Shaping a nanobody against a Microbacteriaceae N-acetyltransferase

How could a few antibody loops fit a surface that mixed acidic, basic and aromatic side chains? That was the problem posed by this site on an N-acetyltransferase from Microbacteriaceae. Charged groups give up water reluctantly unless offered a polar partner, whereas aromatic rings favor close nonpolar cover. The binder was a 126-residue nanobody, numbered sequentially along its chain rather than by an antibody convention. All structures and binding effects here were computed, not measured.

The target sequence: MASYTSESAAKLDGFFIEHRAAEHRFVLLHDQASAATEPAARSDEAAPSREEIGHARYHLIGDDAIDFNGTFVSPPYRGTGLSELLAHHIVTHEVTQGRRMQASCWYIEEYLARHPELTSDRA

The starting nanobody: EVQLLESGGGLVQAGDSLRLSCAASGRTDSIFFMGWFRQAPGKEREFVAAILWRRGNTYYADSVKGRFTISRDNAKNTVYLQMNSLKPEDTAIYYCAADPDGIENGEFGPENWVYWGQGTQVTVSS

This is the structural model for those sequences.
Amino acid sequence: MASYTSESAAKLDGFFIEHRAAEHRFVLLHDQASAATEPAARSDEAAPSREEIGHARYHLIGDDAIDFNGTFVSPPYRGTGLSELLAHHIVTHEVTQGRRMQASCWYIEEYLARHPELTSDRA
Amino acid sequence: EVQLLESGGGLVQAGDSLRLSCAASGRTDSIFFMGWFRQAPGKEREFVAAILWRRGNTYYADSVKGRFTISRDNAKNTVYLQMNSLKPEDTAIYYCAADPDGIENGEFGPENWVYWGQGTQVTVSS
């Protein structure tokens, strides 16, 4: 499995992140449409074949805080950098603007501890 | 690309203590968790203990709380399992495990861990 250091690089292999605002989560998706063996017959029938392989969840606490309370990446996709990209995406996303960040999720808590620059300029 | 090597297993008497070690090599800077599992004959592999690699927080299965202690030496890339007050039901192959990514809090099932050692036998006679 390749290693990814940017969302741009991951996107070339069909990995991307979507915000599901009504569900208070971000999903990590894998789109296999670039695979040479898939028929590309009709666009009206071809919703992208996208497998959800991970997520990051949050809770909004009033107007002034956000808690990152869940992180999961499916085991076949671990060790590739995708979980760090997912963590970076959610903690820098506009949903966090104007809100103090906290993390009850172990992974995001550790990520923020390793990246104090992501929390220092928010005041 | 993380390799795990257990040591310290053996045959002991009920009530004895034993200390297991697990040395990690390879991309150890990517490890998020290390931990221990065990598998008794005829049973499924079960969680024993885990440690957050960088922060040191520890977690235990109820069956071993108060008797077993997980610890780490990050300079040696090694995790330890101190097993005190051993009982015959602790007899199992003990496996070291590591995971580089986030697992949901409290979800320590063996299917959620990526790297595994080959195991070390612990036998506790009555």
């Amino acid at each position: 499995m390749a290693s990814y250091t940017s969302e741009s690089a991951a996107k070339l292999d069909g990995f991307f992140i979507e915000h599901r605002a009504a569900e208070h989560r971000f999903v990590l998706l894998h789109d296999q449409a670039s695979a040479a063996t898939e028929p590309a017959a009709r666009s009206d029938e071809a919703a992208p074949s996208r497998e959800e392989i991970g997520h990051a969840r949050y809770h909004l606490i009033g107007d002034d805080a956000i808690d990152f309370n869940g992180t999961f990446v499916s085991p076949p996709y671990r060790g590739t950098g995708l979980s760090e990209l997912l963590a970076h995406h959610i903690v820098t996303h506009e949903v966090t603007q104007g809100r103090r960040m906290q993390a009850s999720c172990w992974y995001i808590e550790e990520y923020l501890a390793r990246h104090p620059e992501l929390t220092s300029d928010r005041a | 690309e993380v390799q795990l090597l257990e040591s310290g297993g053996g045959l002991v008497q009920a009530g004895d203590s034993l200390r297991l070690s697990c040395a990690a090599s390879g991309r150890t800077d990517s490890i998020f968790f290390m931990g221990w599992f065990r598998q008794a004959p005829g049973k499924e592999r079960e969680f024993v203990a885990a440690i957050l690699w960088r922060r040191g927080n520890t977690y235990y299965a109820d069956s071993v709380k108060g008797r077993f202690t997980i610890s780490r030496d990050n300079a040696k890339n090694t995790v330890y399992l101190q097993m005190n007050s051993l009982k015959p039901e602790d007899t199992a192959i003990y496996y070291c495990a590591a995971d580089p990514d986030g697992i949901e809090n409290g979800e320590f099932g063996p299917e959620n861990w990526v790297y595994w050692g080959q195991g070390t036998q612990v036998t506790v006679s009555s």

Every edit was made in the nanobody, and each mutant was built on the running best and compared with it.

1. We began with L52R+N105D, in CDR2 and CDR3. The starting design had no reliable pose, so the old residues had no assignable contacts. The pair was predicted to stabilize the complex and became the running best. Binder R52 lay against target W106 and E110 and formed salt bridges with E109 and E110, while binder D105 rested on the same tryptophan. Arginine plausibly suited this acidic helix, though the edits were not separated.

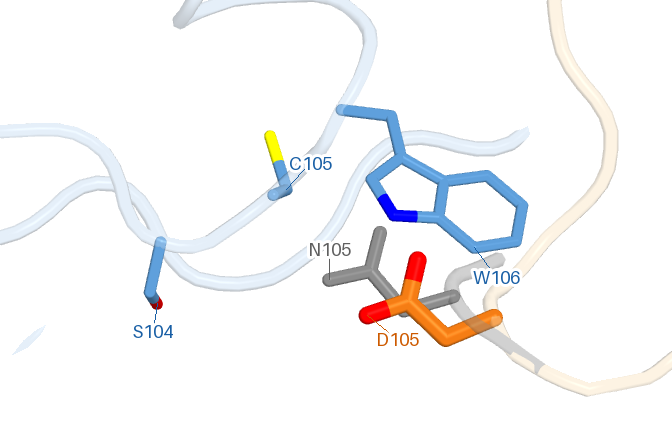
N105D beside target S104, C105 and W106, with the old side chain in gray, the new one in orange and target residues in blue. Only one of the repeated predictions is pictured each time, with dashes for its possible hydrogen bonds; some don't hold up in repeat predictions, and the text doesn't count them.

2. R52Y exchanged that arginine, with its two salt bridges and its contact with target W106, for an aromatic ring. Predicted affinity fell sharply, and no dependable pose remained. Tyrosine could cover a tryptophan but could not balance two glutamates, so the positive charge probably mattered.

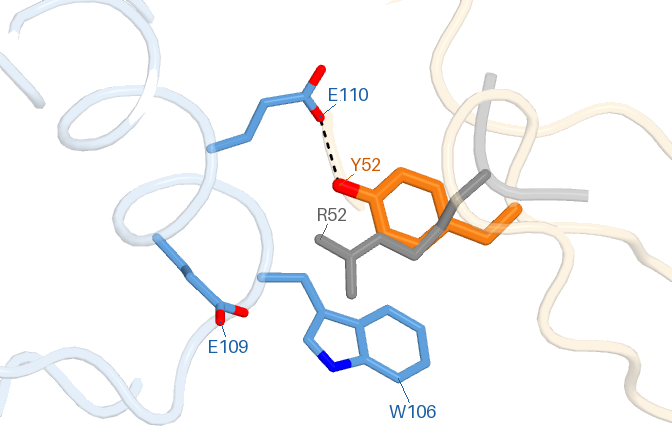
R52Y with target W106, E109 and E110.

3. D99N+G102D moved an acid along CDR3. Binder D99 had leaned on target R78 and formed a salt bridge with it, while G102 had grazed target R78 and Y107. The predicted effect was strongly negative, and the binding mode became uncertain. An aspartate might have been hard to fit where glycine sat, but neither edit could be blamed individually.

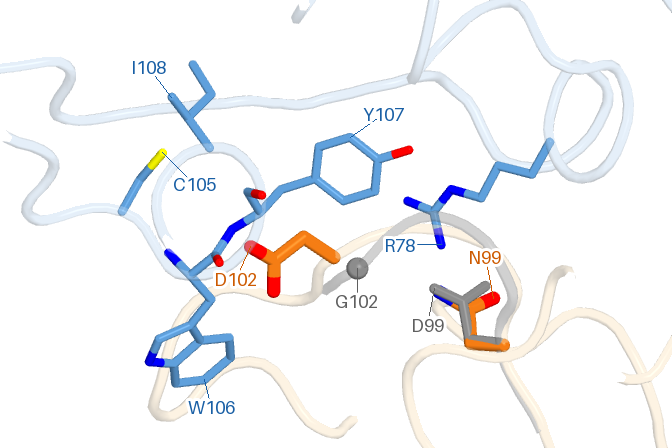
D99N+G102D laid onto the earlier design's pose, with target R78, C105, W106, Y107 and I108.

4. In D105G+Y115F, both in CDR3, the aspartate had touched target W106 and the tyrosine had made no lasting target contact. The pair was predicted to be very harmful, leaving no trustworthy pose. Glycine may have cost packing and loosened the loop; the contacts offered no explanation for any effect at binder position 115.

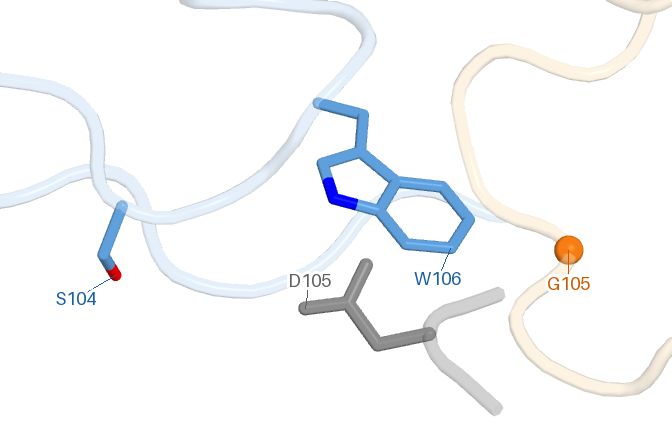
D105G laid onto the earlier design's pose, with target S104 and W106.

5. E104G removed a CDR3 side chain that had lain against target F72. This was predicted to destabilize the complex, and the nanobody could no longer be placed with confidence. Glutamate has a short hydrocarbon stretch beneath its charge, and losing that contact while making the backbone more flexible was a likely cost.

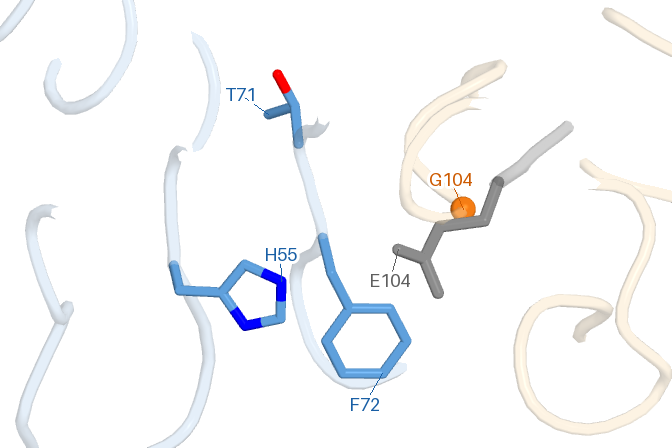
E104G with target H55, T71 and F72.

6. R52N+D105S changed two neighbors of target W106, the arginine also having paired with target E109 and E110. Predicted affinity dropped steeply, with no reliable pose. Asparagine is shorter than arginine and neutral, which fitted the idea that position 52 needed a positive charge, although the serine may have contributed.

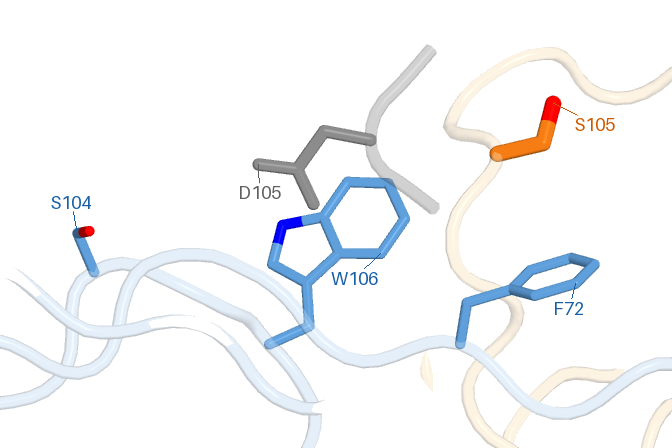
D105S laid onto the earlier design's pose, with target F72, S104 and W106.

7. N112P+V114G altered two CDR3 residues facing target R78: N112 had made a backbone hydrogen bond to it, and V114 had pressed against it. The pair was predicted to destabilize the complex severely, and the pose was unresolved. Proline restricts the backbone and glycine offers no side chain, so either could have undone the fit around the arginine.

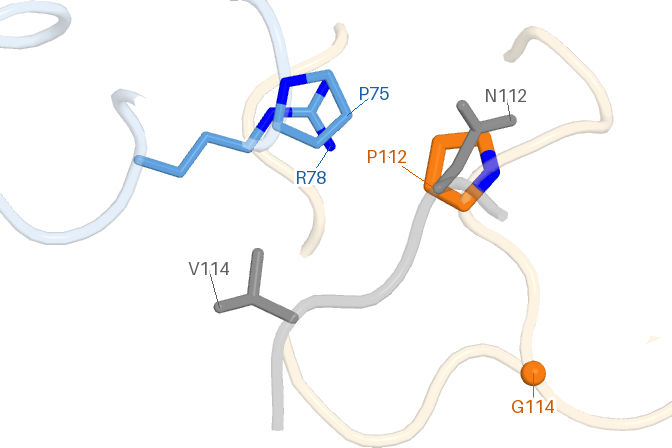
N112P+V114G with target P75 and R78.

8. D105S was then tested alone, replacing the aspartate that touched target W106. Its predicted effect was negative, again without a dependable pose. Serine may have been too short to preserve the contact. The loss was smaller than in mutant 6, suggesting that R52N had added a cost of its own.

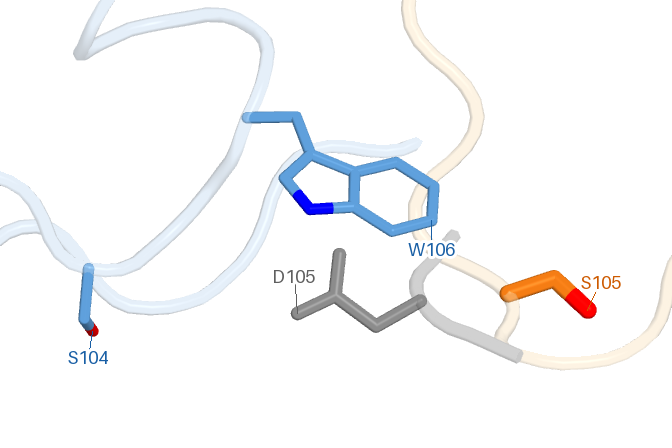
D105S laid onto the earlier design's pose, with target S104 and W106.

9. P100Q+D105I replaced a CDR3 proline that sat against target R78 and G79, together with the aspartate beside target W106. This combination was predicted to be highly harmful and gave no credible placement. Losing proline may have relaxed the loop, and branched, nonpolar isoleucine may have fitted poorly despite the neighboring ring.

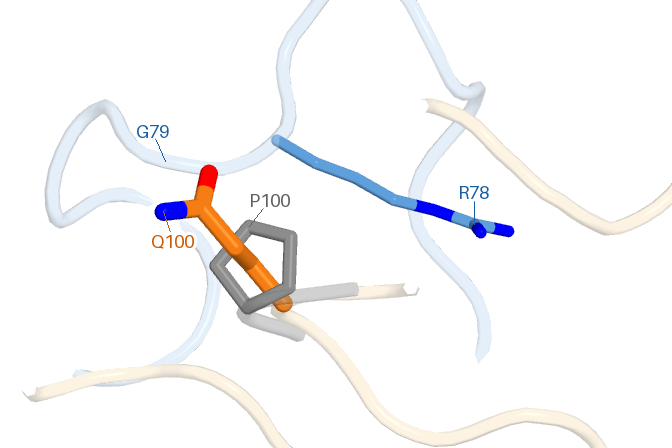
P100Q with target R78 and G79.

10. Y59R+D105G changed one residue in CDR2 and one in CDR3, both of which had touched target W106. Predicted affinity fell, and the pose was uncertain. Less cover for the tryptophan was a plausible cause. The loss was milder than in mutant 4, which shared D105G, so the accompanying edits apparently mattered too.

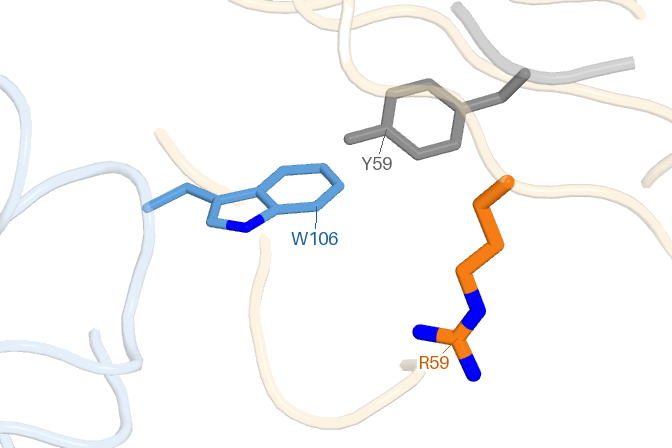
Y59R with target W106.

11. I103F+N112P involved a CDR3 isoleucine that only brushed target R78 and W106, and the asparagine whose backbone bonded to R78. The pair was predicted to destabilize the complex, and no firm pose emerged. Proline at 112 had now appeared in two unfavorable mutants, though never alone, so its role remained a suspicion.

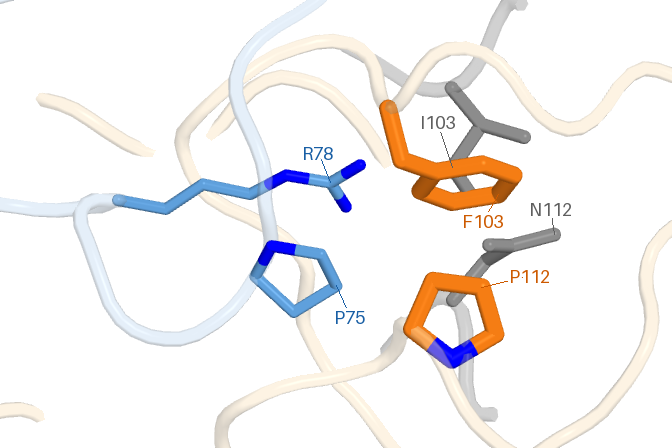
I103F+N112P laid onto the earlier design's pose, with target P75 and R78.

12. D99L+N112Q changed both the salt bridge partner of target R78 and the residue whose backbone bonded to it. Predicted affinity rose greatly, and this became the running best. Binder Q112 kept the backbone bond and added a second hydrogen bond to R78, while L99 scarcely reached the arginine and P100 stopped packing against it. Glutamine's extra length may have helped, but the credit belonged to the pair. The salt bridge was evidently dispensable in this setting.

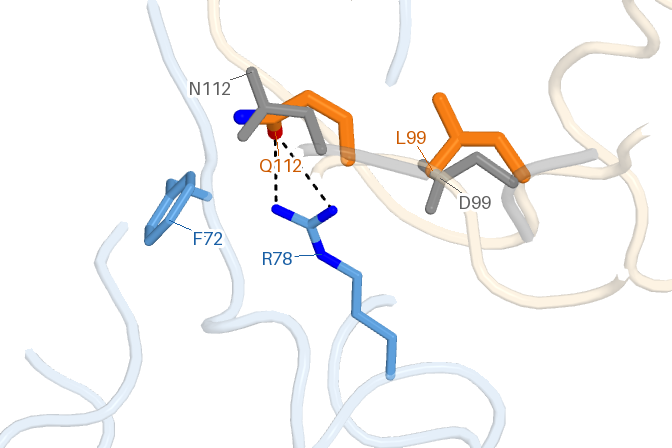
D99L+N112Q with target F72 and R78.

13. G102D+G106E put acids in place of two CDR3 glycines. Binder G102 had by now been skimming target T71, F72, V73, R78, S83 and Y107, and binder G106 had just brushed target W106. The predicted effect was negative. The new D102 met target Y107, E106 met target W106, and binder E104 gained packing on target F72. However, binder R52 lost its packing on target E110, and binder D105 its contact with the tryptophan. Charges beside aromatic rings probably repaid little of the cost of shedding water.

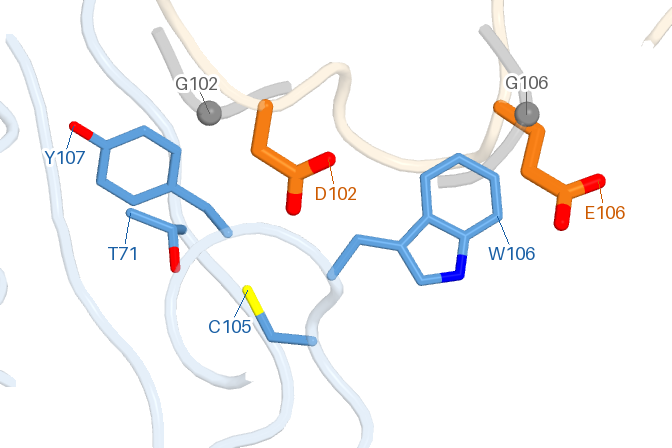
G102D+G106E with target T71, C105, W106 and Y107.

14. F33Y+Y59A edited two rings, in CDR1 and CDR2, that both rested on target W106. The pair was predicted to be harmful. Binder Y33 made only glancing contact, A59 had no steady partner, and D105 also left the tryptophan. Binder N57 gained contact with it, but apparently could not replace the aromatic cover.

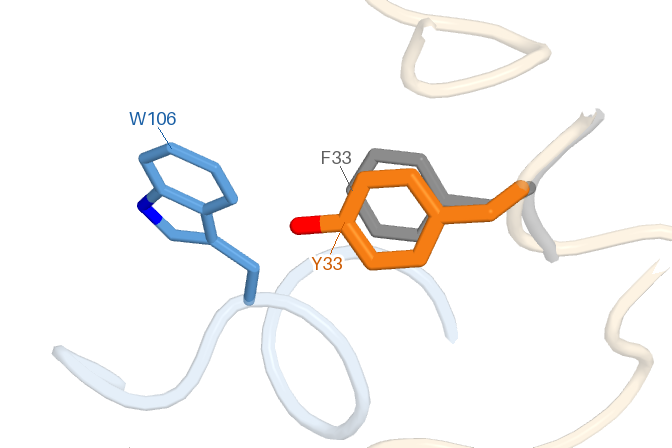
F33Y with target W106.

15. Y59F removed only the hydroxyl from the CDR2 ring lying against target W106. It was predicted to be helpful and was carried forward. Binder F59 kept that contact, although P100 lost its packing on target G79 and D105 on target W106. The contacts did not explain the gain; perhaps the ring was useful while its hydroxyl lacked a good partner.

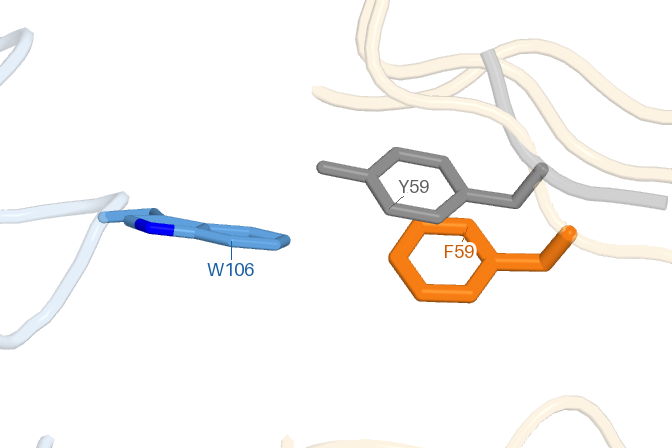
Y59F with target W106.

16. G102A+D105N added a methyl group to the glycine skimming target T71, F72, V73, R78, S83 and Y107, and restored the original asparagine where aspartate no longer had a steady contact. The pair was predicted to stabilize the complex and became the running best. Binder A102 nestled against target T71, F72 and Y107, its backbone hydrogen-bonding to the V73 backbone and to S83. Binder N105 touched target W106 and bonded to the backbone of target S104 and W106. Binder E104 gained a backbone-to-backbone bond with target T71, while D101 lost packing on target S83. Alanine probably filled a small space, and asparagine, unlike aspartate, could donate side-chain hydrogen bonds. Their contributions were not separated.

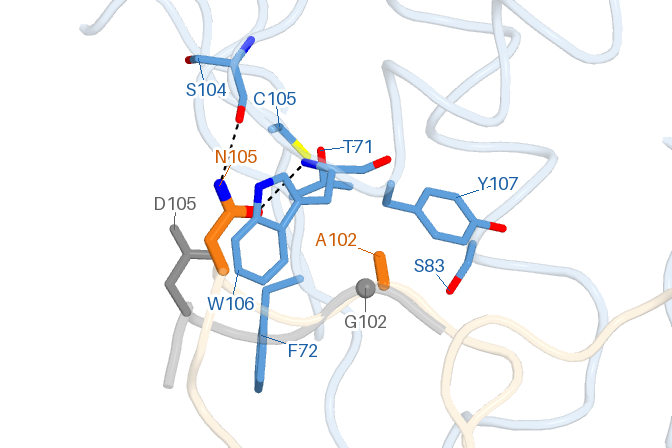
G102A+D105N with target T71, F72, S83, S104, C105, W106 and Y107.

17. F33Y+R54D changed the CDR1 ring on target W106 and a CDR2 arginine that formed a salt bridge with target E110 while lying against the like-charged R114. The predicted effect was strongly negative, and no reliable pose survived. Aspartate might have eased repulsion from R114, but would have faced E110 with another negative charge. F33Y may also have contributed.

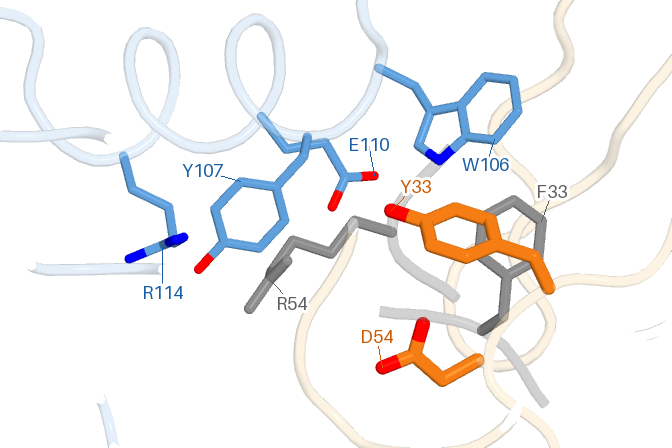
F33Y+R54D with target W106, Y107, E110 and R114.

The overall best was mutant 16, carrying L52R+Y59F+D99L+G102A+N112Q, with position 105 back at asparagine. It had a confidently modelled interface and far higher predicted affinity than the start.

Its sequence: EVQLLESGGGLVQAGDSLRLSCAASGRTDSIFFMGWFRQAPGKEREFVAAIRWRRGNTFYADSVKGRFTISRDNAKNTVYLQMNSLKPEDTAIYYCAALPDAIENGEFGPEQWVYWGQGTQVTVSS

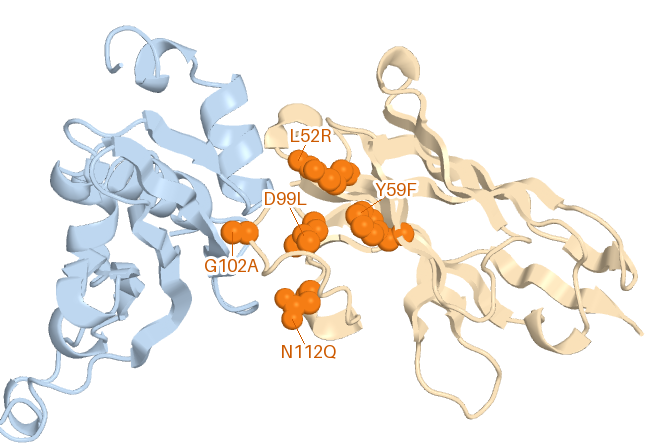
The whole final complex, with the target in pale blue, the binder in pale orange and side chains that differ from the start as orange spheres.

What did this target want? The predictions favored positive charge opposite target E109 and E110, supplied by binder R52, R54 and R55, and aromatic cover for target W106, supplied by binder F32, F33 and F59. In CDR3 they favored a small alanine at 102 against target T71, F72 and Y107, together with asparagine at 105 to bond to the target backbone. Binder E104 paired with target H55 and R57, and binder D101 bonded to target G79 and S83. Target R78 was held by packing from binder D101 and V114 and hydrogen bonds from Q112, with no need for an acid at 99.

The predictions argued most directly against tyrosine at binder position 52, glycine at 104 and serine at 105. From combined edits, and so less certainly, they also disfavored acids at 54, 102 and 106, proline at 112, tyrosine at 33 and loss of the ring at 59.